The target is a protein-tyrosine-phosphatase from Actinomycetota.

Target sequence: MTSMTWLNERQRDGGIDEVQVDGATGSLWLCGKHRIGPDPEGVVASVAASVVVCLTEAHELVDRYPAYVEWLTSDPRARWFPIPDLSVPDEDEWTSFIAGMLTDLRSGKHVIVHCAAGIGRAGTAACSVLLAAGLSLAEAEQLVTMSRPGAGPQSGEQAAFIRRWAANLPIVNQQ

Starting minibinder sequence: LLEELKAYFEENKHLEEVDELQIVVHNAWVVVEEATKANGGRSFFTEEEKAEYKAYRSKFAKEHPGVAGLVAKHIAMLD

The predicted pose of the binder on its target:
């Protein structure tokens, strides 16, 4: 009889992983919609989160997780910033949003950021937070993908966006 | 290990959503890393099994272009 001993509870929902943000007293957690969608309160409690950042669009959630969509629109911990899958956000809005996330983390808040799989859009967000915190792009990408295997920009457009966004952060060039 | 991963991908081959396919590849990556750690840092694959696994994953990437980049990263970590 073949056992699925190497595959574990992550196979259904992709799990949740922490990305370390140096100098922050709060913690940053990455997951996909299948981890948080069924039970947002449970996941929030498990990592003591006070902020949930959702990067998926409503159409990605409504058929399977309509109660989570309702939670996102009503709960004061929710920060909904929809980005089309495999695509990128507006640069100015992103800069403000990432600065807010880093401020939350530095103030001791625990933040969940998720997209559909917690790999592409959420990984790009985690890289962006690390860039804003002073890491080089290479360091940020490596830390994110080691923390959540494979996470980070997934499309050519996302890769080009994060390189361009990183190049426009003046602090990174002098660190 | 190879047989378990093949069964896992077979169970999930008809998924259409990119996010679900990304989770499938991500989980396989986690499993391979856990197996390598359990084997003292050495690959649990023989060279023949590694080649077979890479071929299966390359076929998967061709069938699911939305995850081709992630699959390429996964294959690269086997070296």
């Amino acid at each position: 009889m073949t056992s699925m001993t190497w595959l574990n509870e992550r196979q259904r929902d992709g799990g949740i992983d922490e990305v370390q943000v140096d100098g922050a007293t709060g913690s940053l957690w990455l997951c996909g919609k299948h981890r948080i969608g069924p039970d947002p309160e449970g996941v929030v409690a498990s990592v003591a989160a006070s902020v949930v950042v959702c990067l998926t669009e409503a159409h990605e959630l409504v058929d399977r997780y309509p109660a989570y969509v309702e939670w996102l629109t009503s709960d004061p911990r929710a920060r909904w910033f929809p980005i089309p899958d495999l695509s990128v956000p507006d640069e100015d809005e992103w800069t403000s949003f990432i600065a807010g996330m880093l401020t939350d983390l530095r103030s001791g808040k625990h933040v969940i950021v998720h997209c559909a799989a917690g790999i592409g859009r959420a990984g790009t967000a985690a890289c962006s937070v690390l860039l804003a915190a002073g890491l080089s792009l290479a360091e940020a990408e490596q830390l994110v993908t080691m923390s959540r295997p494979g996470a980070g920009p997934q499309s050519g457009e996302q890769a080009a966006f994060i390189r361009r966004w990183a190049a426009n952060l003046p602090i990174v060039n002098q660190q | 290990l190879l047989e378990e991963l093949k069964a896992y991908f077979e169970e999930n081959k008809h998924l259409e959503e990119v996010d679900e396919l990304q989770i499938v590849v991500h989980n396989a990556w986690v499993v391979v890393e856990e197996a390598t750690k359990a084997n003292g840092g050495r690959s649990f694959f023989t060279e023949e099994e590694k080649a077979e696994y890479k071929a299966y994953r390359s076929k998967f990437a061709k069938e699911h272009p939305g995850v081709a980049g992630l699959v390429a990263k996964h294959i690269a970590m086997l070296d």

Every structure and every change in binding described here is predicted, not measured.

## Mutant 1: E11G

The binder's E11, in helix 1, only grazes the target's M4. Does E11G compromise recognition of the target? No, predicted recognition is unaffected. Glycine makes no lasting contact, and elsewhere some contacts come and others go. The glutamate probably contributes little, and the starting design remains the parent.

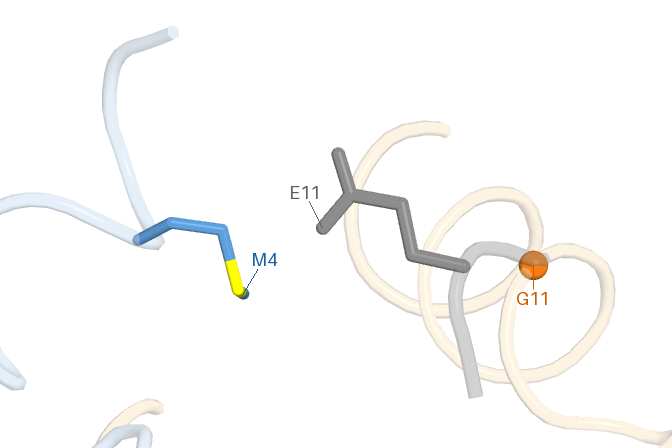
E11G near target M4, with the old side chain in gray, the new one in orange and target residues in blue. Throughout, dashed lines are the polar contacts of just the one model drawn; the text counts only contacts that most of the models share.

## Mutant 2: R57L

R57 sits in the binder's helix 3 and has no consistent contact with the target. Does R57L undermine what the parent already does well? No, it is predicted to build on it, and this mutant becomes the parent. Leucine doesn't engage the target either, so contacts don't explain the gain. An effect on the binder's own fold is one possibility.

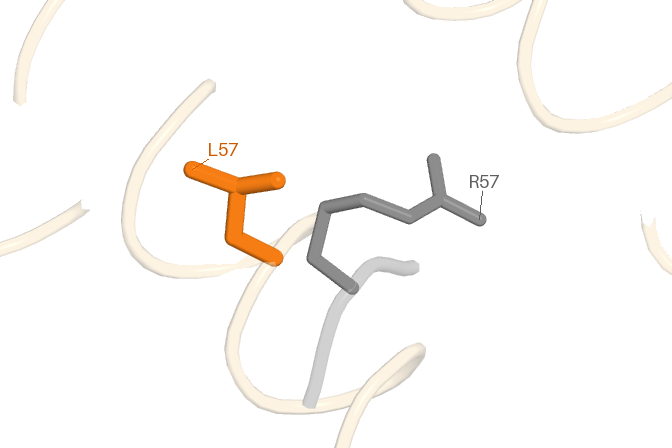
R57L, with no target residue close enough to show.

## Mutant 3: W29M

In helix 2, the binder's W29 rests against target P149 and G150. Does the W29M mutant lose affinity? No, computed affinity is preserved. Methionine covers the same loop residues, suggesting that a flexible hydrophobic chain can stand in for the ring. With nothing gained, W29 stays.

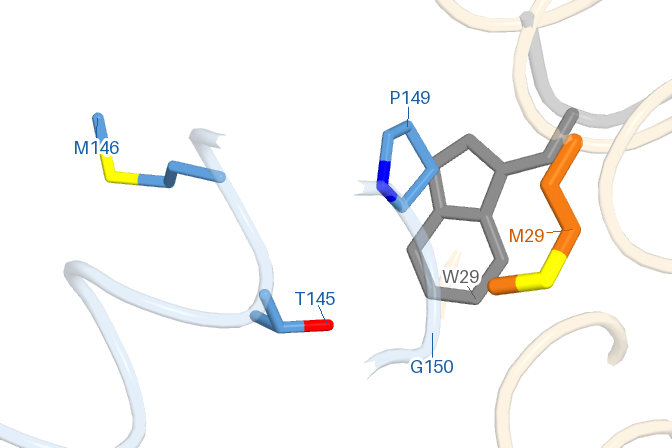
W29M beside target T145, M146, P149 and G150.

## Mutant 4: N27E

The binder's N27, also in helix 2, leans on target R10 and hydrogen bonds to the backbone of R10 and Q11. Does N27E give better affinity than the parent has? No, predicted affinity is about equal. Glutamate gives up the backbone bonds and forms a salt bridge with R10. The charge pair seems to offer no net advantage, and the parent keeps N27.

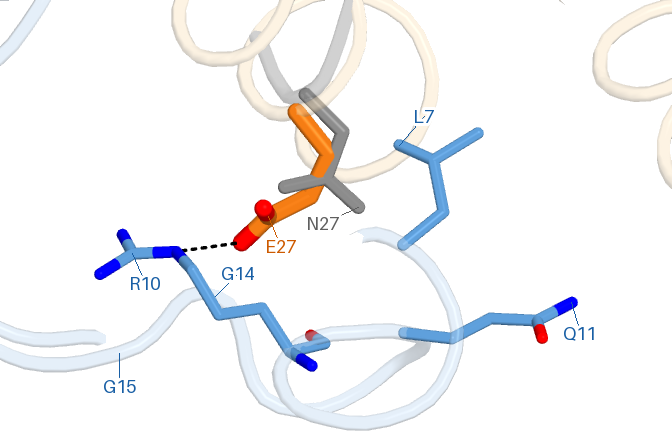
N27E among target L7, R10, Q11 and G14.

## Mutant 5: Y8S

Y8, in the binder's helix 1, lies against target M4 and Q11. What does Y8S do to affinity? Nothing meaningful: modelled affinity holds steady. The short serine loses those contacts, while binder D19 picks up one with target A117. The contacts don't make clear why losing the ring is tolerated in this parent. Y8 is retained.

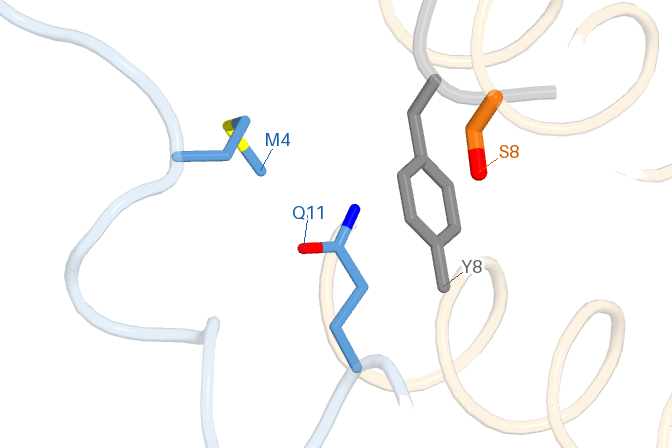
Y8S next to target M4 and Q11.

## Mutant 6: H26Y

H26, in the binder's helix 2, nestles among target I119, R148 and P149, hydrogen bonding to R10 and the P149 backbone. Does H26Y compromise recognition? Yes, predicted recognition suffers, so H26 stays.

Tyrosine hydrogen bonds to target R10 and D17 and touches G14, I119 and P149, but loses R148 and the bond to the P149 backbone. Histidine's compact ring probably places a polar atom where the longer tyrosine cannot.

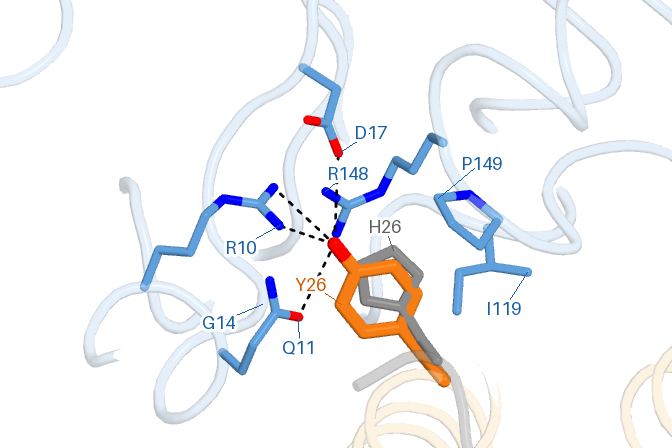
H26Y surrounded by target R10, G14, D17, I119, R148 and P149.

## Mutant 7: L70Y

From helix 4, the binder's L70 meets target I119 and G150. Does L70Y undermine what the parent does well? Yes, it undermines predicted binding, and the mutation is dropped. Tyrosine keeps those contacts, reaches target Q154 and hydrogen bonds to the P149 backbone. Added contacts don't account for a loss, but the rigid, bulky ring may fit less comfortably than leucine.

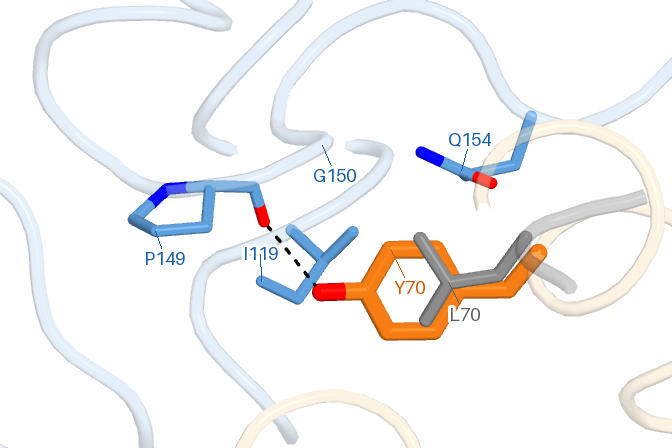
L70Y against target I119, P149, G150 and Q154.

## Mutant 8: N27D

The parent's N27 still hydrogen bonds to the target backbone at R10 and Q11. Does N27D, which swaps its amide for an acid of similar size, cost affinity? No, affinity is predicted to be preserved. Aspartate only brushes target L7, R10 and R12. Taken with N27E, this suggests that neither the backbone bonds nor a salt bridge is essential here. The parent is unchanged.

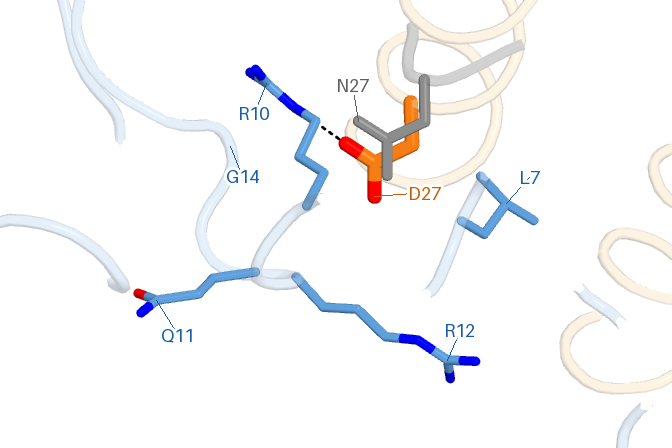
N27D near target L7, R10, Q11 and R12.

## Mutant 9: V30W

V30, in the binder's helix 2, touches only P149 on the target. Does V30W give better affinity than the parent has? Yes, predicted affinity is better, and V30W is carried forward alongside R57L.

Tryptophan keeps P149 and stretches across to the target's helical W6, L7 and R10. Nearby, binder H26 gains a hydrogen bond to the target's G14 backbone, and binder N27 settles against target L7. The broad ring likely fills space between loop and helix that valine leaves empty.

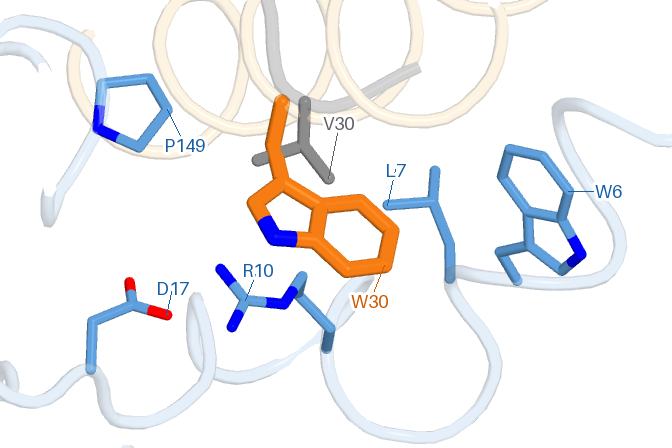
V30W with target W6, L7, R10, D17 and P149.

## Mutant 10: E33V

One turn further along, the binder's E33 makes only glancing contact with target P149. What does E33V do to affinity? It raises the computed affinity, giving a new parent. Valine's contact with P149 is just as faint, and binder I23 loses touch with target D13, so the contacts offer no explanation. Removing a charge beside a nonpolar patch may help.

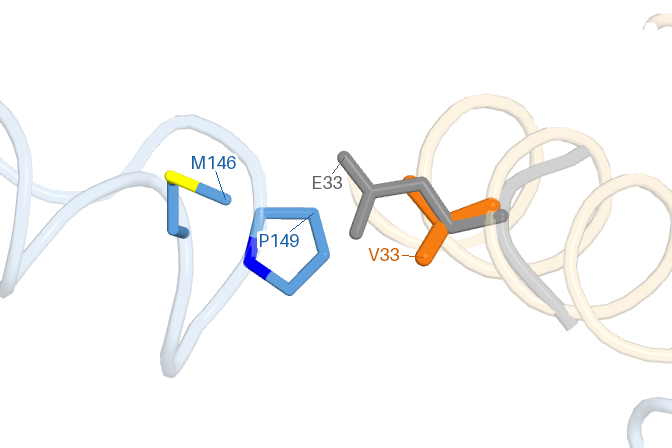
E33V near target M146 and P149.

## Mutant 11: Y8F

In this parent, Y8 lies against target M4, L7 and Q11. Does Y8F, which removes just the hydroxyl, compromise recognition? Yes, recognition is predicted to be compromised, and tyrosine stays.

Phenylalanine touches the same residues, although binder H26 loses its bond to the target's G14 backbone. Since serine is tolerated in an earlier parent, tyrosine is not simply required. The cost may be indirect, or may depend on the mutations added since.

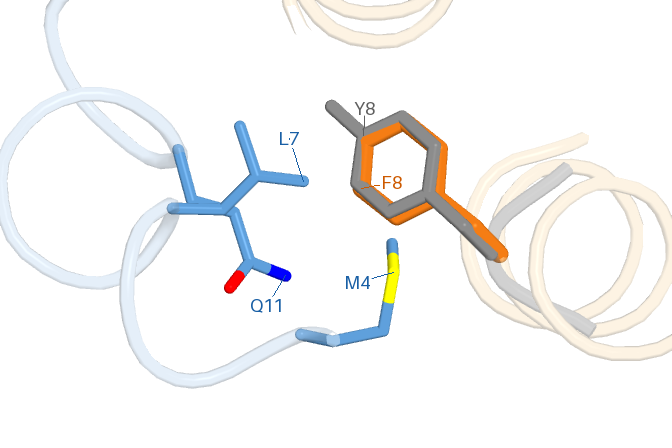
Y8F beside target M4, L7 and Q11.

## Mutant 12: V31E

The binder's V31, in helix 2, tucks against target M4, W6 and L7. Does V31E undermine the parent's hold on the target? Yes, modelled binding is weaker, so V31 remains. Glutamate touches and hydrogen bonds to W6 but lets go of M4 and L7, and binder E34 slips off target W6. A charged group is probably a poor match for this greasy patch, even with a hydrogen bond.

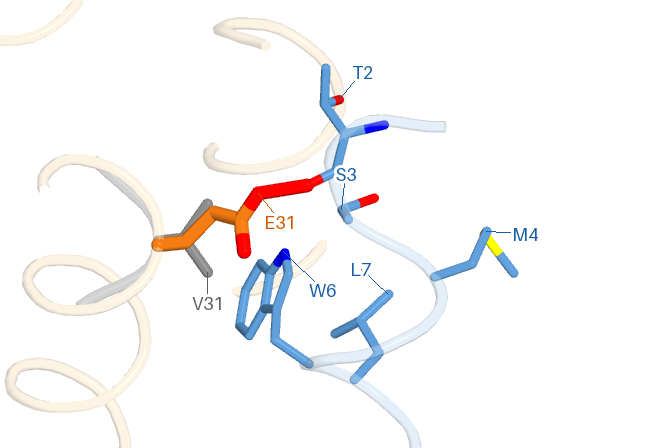
V31E facing target M4, W6 and L7.

## Mutant 13: W30A

The binder's W30 spans target W6, L7, R10 and P149. Does the W30A mutant lose affinity? Yes, predicted affinity falls, and tryptophan is kept. Alanine still meets W6 and P149 but misses L7 and R10, and binder E34 again loses target W6. Both alanine and valine trail tryptophan, which suggests that reach and surface area matter here.

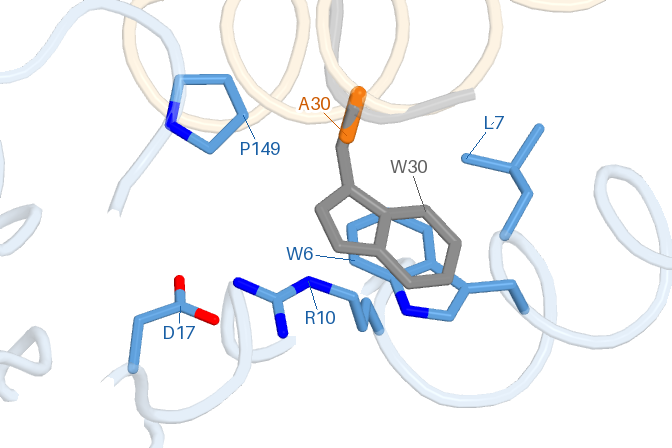
W30A with target W6, L7, R10, D17 and P149.

## Mutant 14: D19L

Early in helix 2, the binder's D19 hydrogen bonds to target H34 and sits against A116. Does D19L give better affinity than the parent has? No, predicted affinity is far poorer, and D19 stays. The mutant cannot be placed reliably on the target, so its contacts are unknown. Leucine has neither a charge nor a side-chain hydrogen bond acceptor, so it plausibly removes a polar anchor.

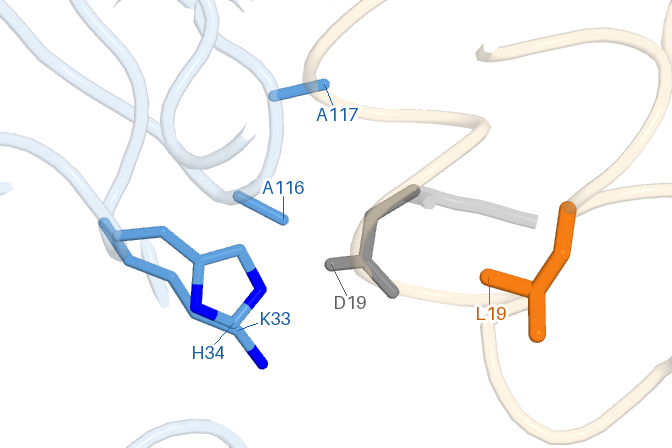
D19L laid onto the parent's pose, near target K33, H34, A116 and A117.

## Mutant 15: L70Y

With W30 and V33 now in the parent, its L70 still rests on target I119 and G150. What does L70Y do to affinity in this setting? It lowers predicted affinity sharply, and leucine is retained. Tyrosine again keeps those contacts and bonds to the target's P149 backbone, while binder I23 regains target D13. The contacts leave the loss unexplained, but a penalty in both parents hints that the ring is awkward to accommodate.

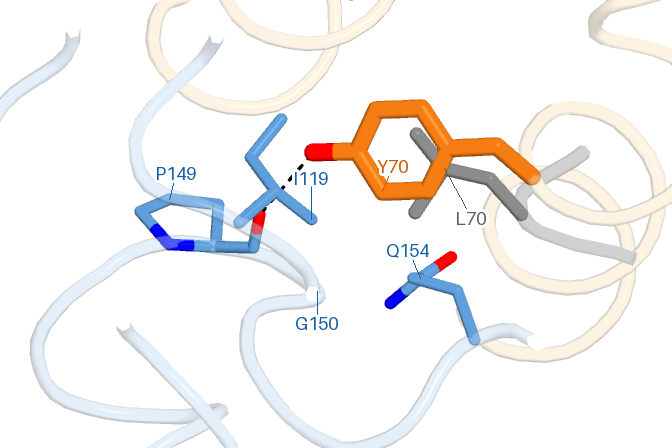
L70Y beside target I119, P149, G150 and Q154.

## The resulting design

The best design of the series is mutant 10, which carries R57L, V30W and E33V. It is predicted to bind far better than the start, with a confidently modelled interface.

Final sequence: LLEELKAYFEENKHLEEVDELQIVVHNAWWVVVEATKANGGRSFFTEEEKAEYKAYLSKFAKEHPGVAGLVAKHIAMLD

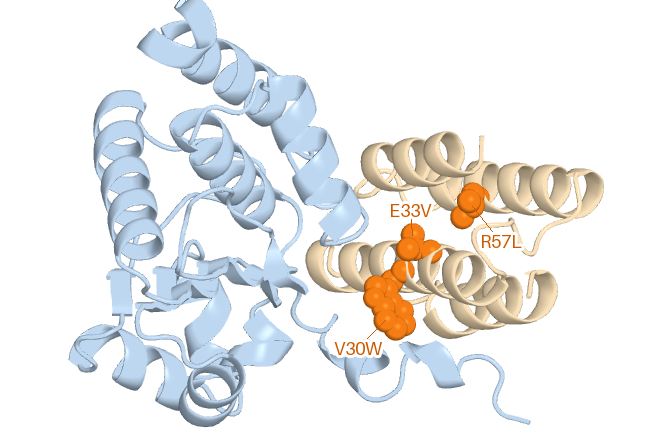
The whole complex, with the target in pale blue, the binder in pale orange and the side chains changed by R57L, V30W and E33V as orange spheres.

## What this target wants

The binder's helix 2 carries most of the interface. The predictions favor aspartate at 19, facing target H34, and histidine at 26, between target R10 and P149. They also favor a large aromatic at 30 and a nonpolar side chain at 31, both against target W6 and L7. In helix 4, leucine at 70 suits target I119 and G150. Binder E20 forms a salt bridge with target R64, though no mutant tests its importance.

Valine at binder position 33, leucine at 57 and tyrosine over phenylalanine at 8 are favored for less clear reasons. Positions 11, 27 and 29 tolerate the substitutions tried. The predictions argue against leucine at 19, tyrosine at 26 or 70, a small residue at 30 and a negative charge at 31. Several of those mutants gain a hydrogen bond and still fare worse, so a new contact alone is a poor reason to keep a mutation.